The starting design was an antibody Fv modelled against a bacterial winged helix-turn-helix domain-containing protein. All structures and binding effects described here were computed, and none was measured.

Target: MEESKMAKRVNLTLEEQIGFSAGEIYNYLHQNGTTSFAKMKKELDLKGNFADLGLGWLARENKVEIEQKGPAVKVSLK

Starting design: VH: QVQLVQSGAEVKKPGSSVKVSCKASGYYFTSYNMNWVRQAPGQGLEWMGEIDPEDGDTYYNEKFKAKATITADKSTSTAYMELSSLRSEDTAVYYCARLTMLPFYHLDYWGQGTTVTVSS VL: DIQMTQSPSSLSASVGDRVTITCRASQDISKNLNWYQQKPGKAPKLLIYYASYLESGVPSRFSGSGSGTDFTFTISSLQPEDIATYFCQQSDSLPYTFGGGTKVEIK

Residues are numbered sequentially along each chain, with no antibody numbering scheme. CDR-H3 sat at the centre of the interface, with heavy-chain Met101, Leu102 and Pro103 against a largely hydrophobic target surface including Leu12, Phe20 and Phe50. CDR-L3 ran alongside the target's N-terminal loop, making backbone hydrogen bonds to its Ala7 and Arg9, while CDR-H1 met the helix bearing target Glu24 and Tyr28. Salt bridges reached target Lys8, Arg9, Asp45 and Lys47. Each design was compared with its parent, the best design up to that point.

## Design 1: the end of CDR-H3

Heavy-chain Tyr109His was predicted to be tolerated, scoring level with the parent. The tyrosine had hydrogen-bonded to target Asp45, which the shorter histidine only grazed. A new hydrogen bond between heavy-chain Tyr28 and target Asn32 may have compensated. The parent was kept.

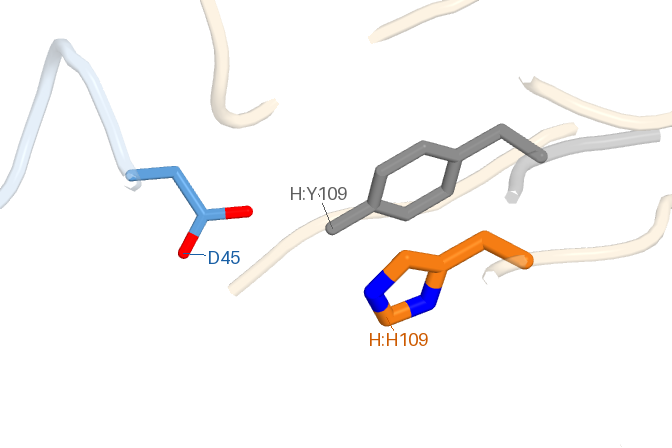
Heavy-chain Tyr109His beside target Asp45, with the old side chain gray, the new one orange and the target blue. Each close-up shows one of several predicted models, with close polar atoms joined by dashes; some don't hold up in repeat predictions, and the text doesn't count them.

## Design 2: CDR-H1 and CDR-L3

Heavy-chain Tyr28Ser + light-chain Asp92Asn was predicted to diminish binding. The tyrosine had rested on the target's own Tyr28 and hydrogen-bonded to its Gln31, and the aspartate had formed a salt bridge with target Lys8. The variant had no reliable pose, so either the missing ring or the missing charge could have been responsible.

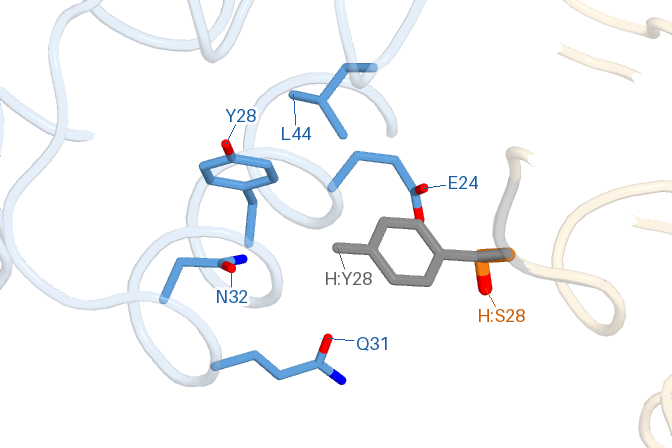
Heavy-chain Tyr28Ser overlaid on the parent's pose, near target Tyr28, Gln31 and Asn32.

## Design 3: heavy-chain position 99

Predicted affinity was higher with heavy-chain Leu99Glu. The leucine had only brushed target Arg9, whereas the glutamate formed a salt bridge with it. That arginine already paired with heavy-chain Glu50, and a further carboxylate probably suited its guanidinium better than a hydrocarbon did. Heavy-chain Tyr59 also settled against target Ala7. This design became the parent.

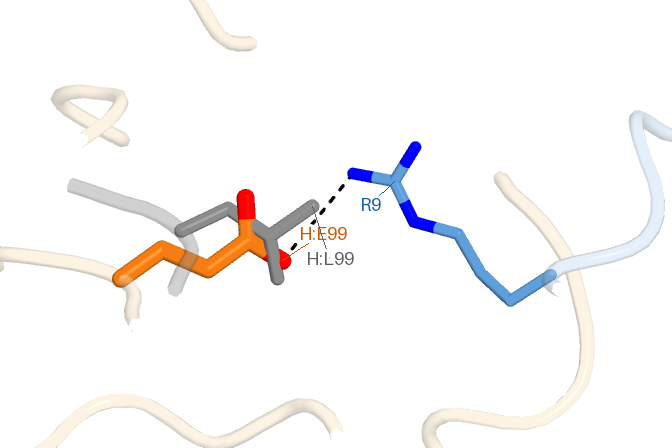
Heavy-chain Leu99Glu beside target Arg9.

## Design 4: CDR-H3 and CDR-L3

Heavy-chain Tyr105Ser + heavy-chain Tyr109Asn + light-chain Leu94Met scored far below the parent. Tyr105 and Leu94 had both lain against target Arg9, while Tyr109 had been only marginally in touch with target Asp45. Removing the ring beside the arginine is a plausible cause, but the complex could not be placed with confidence and the substitutions cannot be separated.

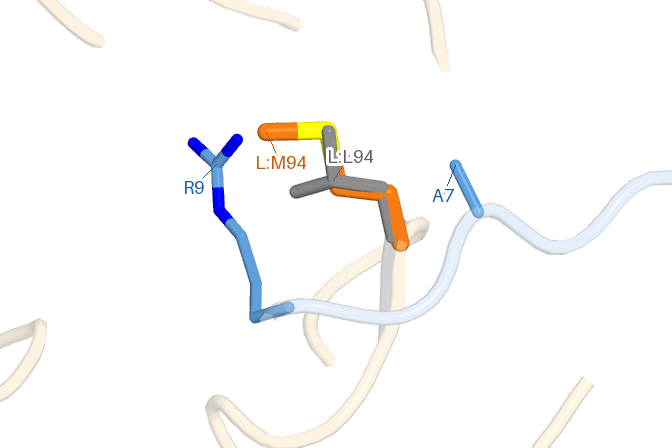
Light-chain Leu94Met overlaid on the parent's pose, with target Ala7 and Arg9.

## Design 5: the CDR-H3 proline and CDR-L3

Heavy-chain Pro103Thr + light-chain Ser91Leu was predicted to be severely damaging. The proline had pressed against target Lys47, and the serine had sat just within reach of target Arg9. No dependable pose emerged. Threonine may have loosened the loop, or leucine may have crowded the space around the arginine.

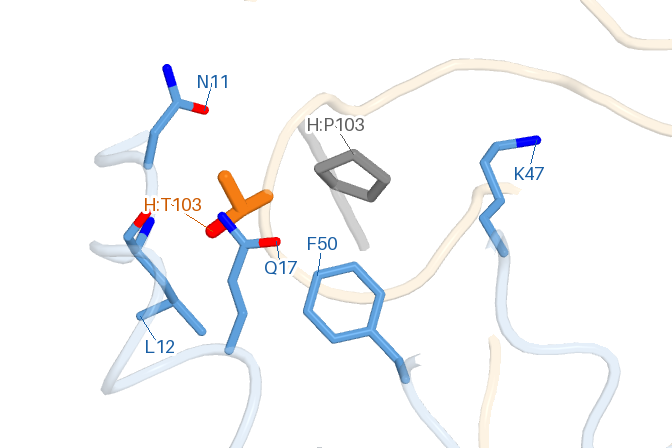
Heavy-chain Pro103Thr overlaid on the parent's pose, near target Gln17, Lys47 and Phe50.

## Design 6: heavy-chain 99 and light-chain 91

Heavy-chain Glu99Lys + light-chain Ser91Arg was expected to be a much weaker binder. Both substitutions put positive charge near target Arg9, and the first also removed the carboxylate that had paired with it. Repulsion is the natural inference, although the pose was too uncertain to show it.

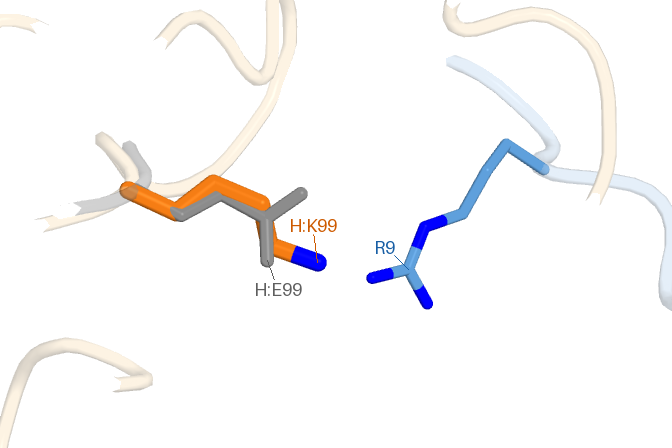
Heavy-chain Glu99Lys overlaid on the parent's pose, beside target Arg9.

## Design 7: CDR-H3 and CDR-L2

With heavy-chain Thr100Gly + light-chain Tyr50Arg, predicted affinity was far lower. The threonine had made only glancing contact with target Lys47, as had the tyrosine with target Asn11, and the variant gave no trustworthy pose. The contacts do not explain so large a loss, though glycine may have made CDR-H3 too flexible.

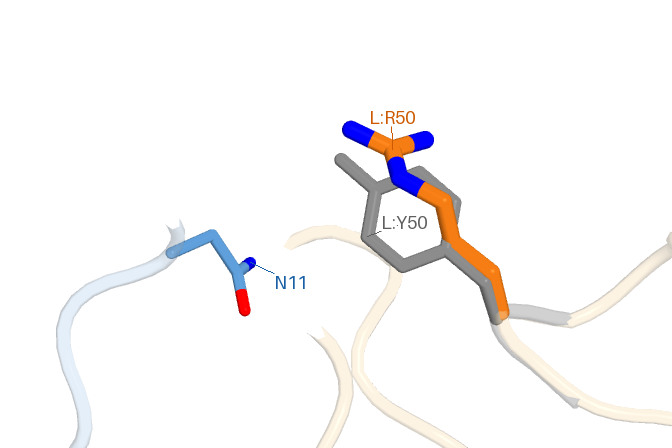
Light-chain Tyr50Arg overlaid on the parent's pose, beside target Asn11.

## Design 8: the base of CDR-H3

Heavy-chain Arg98Lys scored below the parent. The arginine had formed a salt bridge with target Asp45, but the lysine held no lasting contact with the target. Heavy-chain Tyr28 and Tyr32 also lost hydrogen bonds to the target backbone from Glu43 to Asp45. Tyr32 turned to target Phe20 and Glu24, and heavy-chain Tyr109 bonded to target Asp45, without making up the loss. Charge alone was apparently insufficient, and the reach and shape of the guanidinium probably mattered.

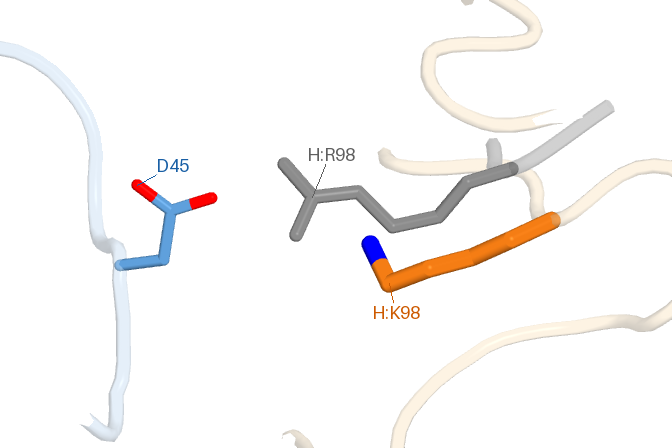
Heavy-chain Arg98Lys beside target Asp45.

## Design 9: heavy-chain aromatics

Heavy-chain Tyr27Arg + Phe104Trp + Tyr105His was predicted to diminish binding sharply. Tyr27 had been at the fringe of target Glu43, whereas Phe104 had lain on target Asn11 and Tyr105 on target Arg9. Resizing these neighbouring rings could have spoiled the fit to the N-terminal loop, but with no reliable pose the cause remained open.

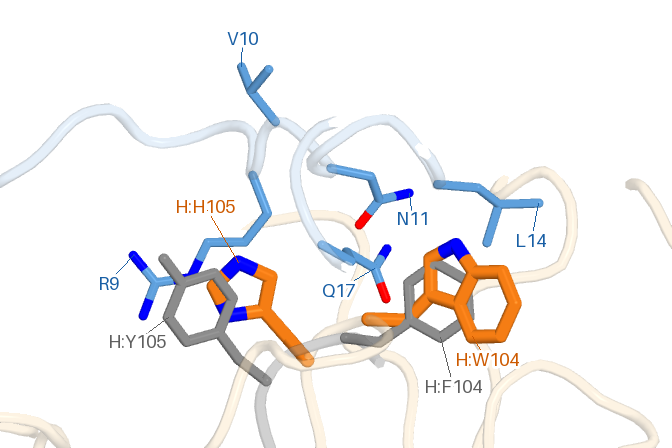
Heavy-chain Phe104Trp and Tyr105His near target Arg9, Val10 and Asn11.

## Design 10: CDR-H2 and CDR-H3

Heavy-chain Glu54Arg + Met101Leu was predicted to boost binding. Glu54 had made no persistent contact, while the arginine formed a salt bridge with target Glu24 and lay along target Asn27. Met101 had touched target Leu12 in this parent, and the leucine engaged target Phe20 as well. The backbone of heavy-chain Pro103 gained a hydrogen bond to target Gln17, and heavy-chain Tyr28 lost its bond to target Gln31. Charge pairing and snugger hydrophobic packing may both have contributed, and the pair was carried forward.

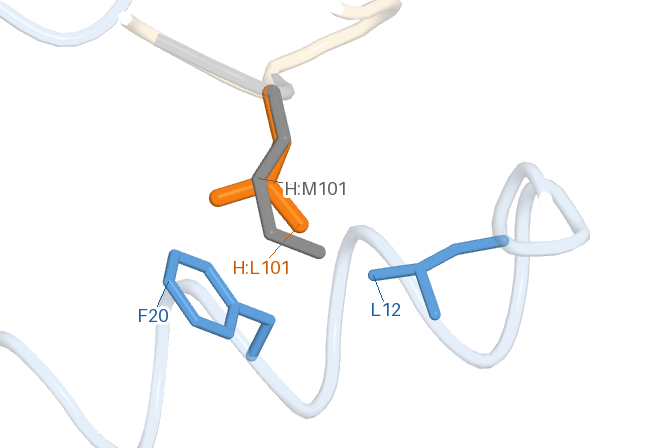
Heavy-chain Met101Leu with target Leu12 and Phe20.

## Design 11: heavy-chain position 101

Heavy-chain Leu101Tyr scored far below the new parent. The tyrosine kept contact with target Leu12 but lost target Phe20. Heavy-chain Arg54 also left target Asn27, and the Pro103 backbone bond to target Gln17 disappeared. A site that took methionine or leucine seemed to lack room for a rigid, polar-tipped ring.

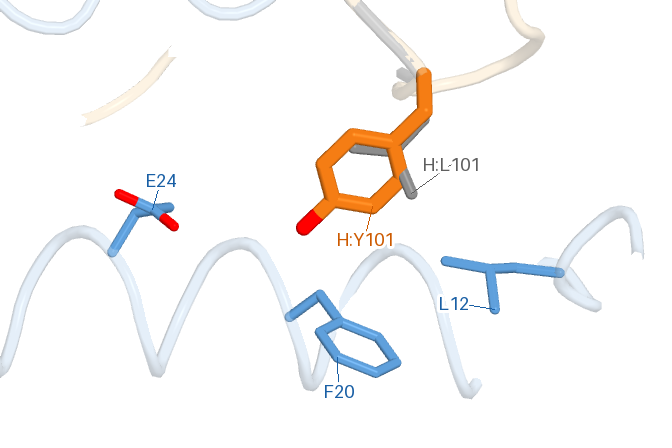
Heavy-chain Leu101Tyr with target Leu12, Phe20 and Glu24.

## Design 12: CDR-H3 and the light-chain framework

Heavy-chain Leu101Tyr + heavy-chain Phe104Tyr + light-chain Tyr49Gln was expected to be a far weaker binder. The original residues had met target Leu12 and Phe20, Asn11, and Lys47, respectively, and the variant's placement was uncertain. Since Leu101Tyr alone had caused a large predicted loss, little could be learned about the other substitutions.

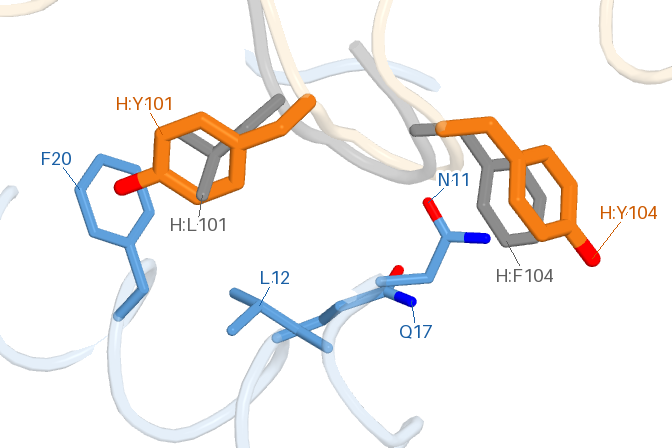
Heavy-chain Leu101Tyr and Phe104Tyr near target Asn11, Leu12 and Phe20.

## Design 13: heavy-chain 103 and light-chain 96

Predicted affinity was lower for heavy-chain Pro103Gly + light-chain Tyr96Phe. Glycine retained the backbone hydrogen bond to target Gln17 but gave up the proline's packing against target Lys47 and Phe50. Phenylalanine still lay on target Arg9 but lacked the hydroxyl that had bonded to it. Either loss could account for the result. Elsewhere, heavy-chain Arg54 slipped off target Asn27, and heavy-chain Tyr28 switched its hydrogen bond from target Asn32 to Gln31.

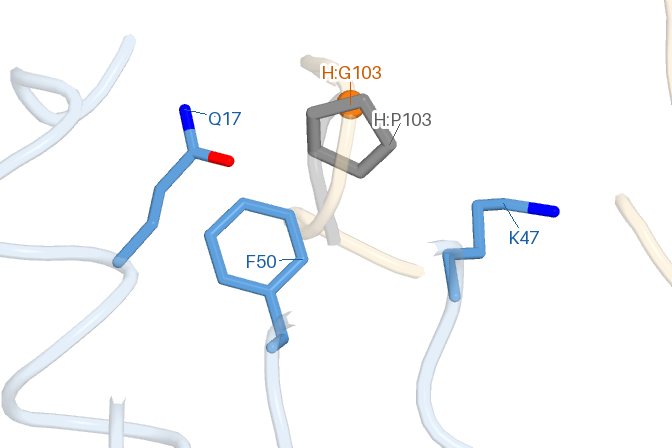
Heavy-chain Pro103Gly with target Gln17, Lys47 and Phe50.

## Design 14: CDR-H2, CDR-L2 and CDR-L3

Heavy-chain Asp55Lys + light-chain Ser52Asn + light-chain Leu94Met was predicted to be advantageous. Positions 55 and 52 had no stable target contact before or after, and the methionine reproduced the leucine's backbone bond to target Ala7 and its packing against target Arg9. The contacts therefore do not explain the gain, though it suggests that Leu94Met was not the main problem in design 4. All three substitutions passed into the parent.

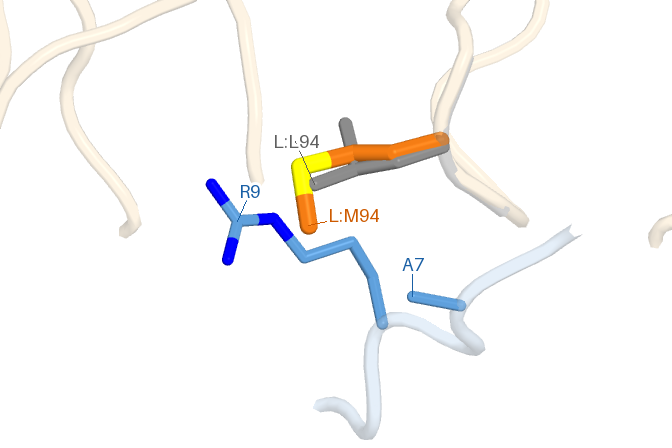
Light-chain Leu94Met with target Ala7 and Arg9.

## Design 15: heavy-chain position 104

Heavy-chain Phe104Met was predicted to be highly damaging. The phenylalanine had rested on target Asn11, and without it the complex had no well-defined pose. A flexible methionine probably could not replace the flat face of the ring, which may also have helped shape CDR-H3.

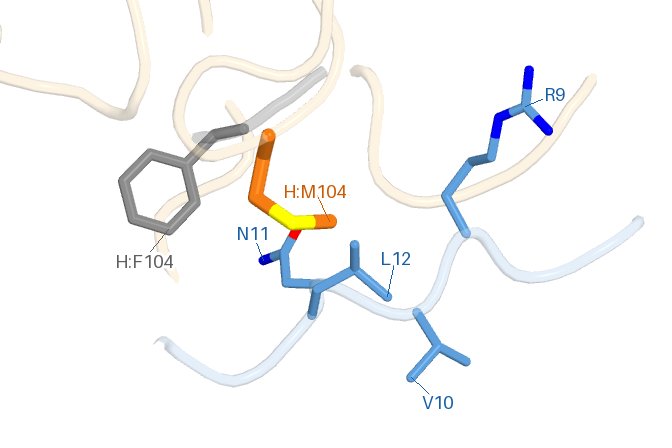
Heavy-chain Phe104Met overlaid on the parent's pose, near target Val10, Asn11 and Leu12.

## Design 16: CDR-H1, CDR-H3 and CDR-L3

Heavy-chain Tyr28Trp + heavy-chain Tyr105Phe + light-chain Asp92Asn scored far below the parent. Tyr28 had nestled against target Tyr28, Glu43 and Leu44, Tyr105 had flanked target Arg9, and Asp92 had paired with target Lys8. No reliable pose was found. Asp92Asn had also featured in design 2, which casts suspicion on the lost charge, but both designs changed heavy-chain position 28 as well.

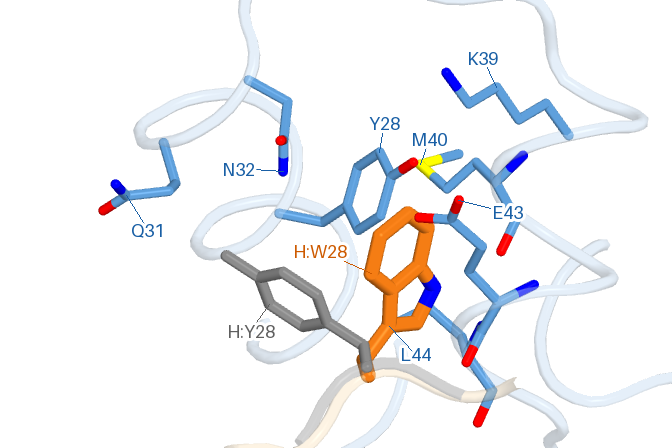
Heavy-chain Tyr28Trp overlaid on the parent's pose, near target Tyr28, Glu43 and Leu44.

## The resulting Fv and its site

Design 14 was the best overall. It carried heavy-chain Glu54Arg + Asp55Lys + Leu99Glu + Met101Leu and light-chain Ser52Asn + Leu94Met. Its predicted affinity was far higher than that of the starting design, although the modelled interface was only moderately confident.

Final design: VH: QVQLVQSGAEVKKPGSSVKVSCKASGYYFTSYNMNWVRQAPGQGLEWMGEIDPRKGDTYYNEKFKAKATITADKSTSTAYMELSSLRSEDTAVYYCARETLLPFYHLDYWGQGTTVTVSS VL: DIQMTQSPSSLSASVGDRVTITCRASQDISKNLNWYQQKPGKAPKLLIYYANYLESGVPSRFSGSGSGTDFTFTISSLQPEDIATYFCQQSDSMPYTFGGGTKVEIK

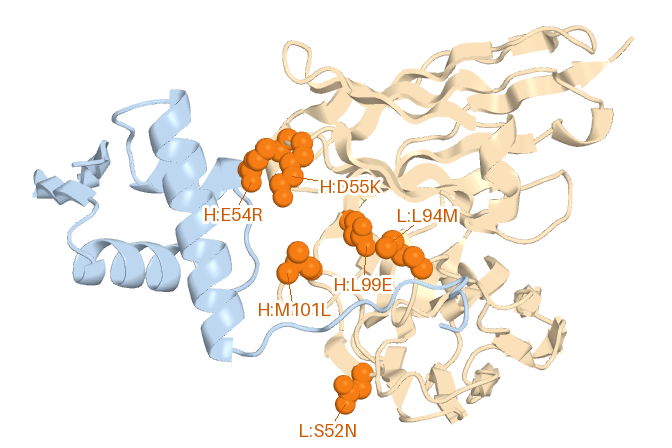
The whole final complex, with the target pale blue, the binder pale orange and the side chains that differ from the start as orange spheres.

The predictions favor a binder that answers the target's charges. Target Arg9 was best met by carboxylates at heavy-chain 50 and 99, with heavy-chain Tyr105 and light-chain Tyr96 alongside, and target Asp45 by arginine at heavy-chain 98. Heavy-chain Arg54 paired with target Glu24, light-chain Asp92 with target Lys8, and light-chain Glu55 with target Lys47, though none of these was tested alone.

At the hydrophobic centre, the predictions favor an aliphatic residue such as leucine at heavy-chain 101, against target Leu12 and Phe20, and phenylalanine at heavy-chain 104, against target Asn11. Heavy-chain Leu102, Pro103 and Tyr28 supplied further packing in the best model. They argue against tyrosine at heavy-chain 101, methionine at 104 and lysine at 98. On the weaker evidence of combined substitutions, they also discourage replacing heavy-chain Pro103 or bringing positive charge near target Arg9.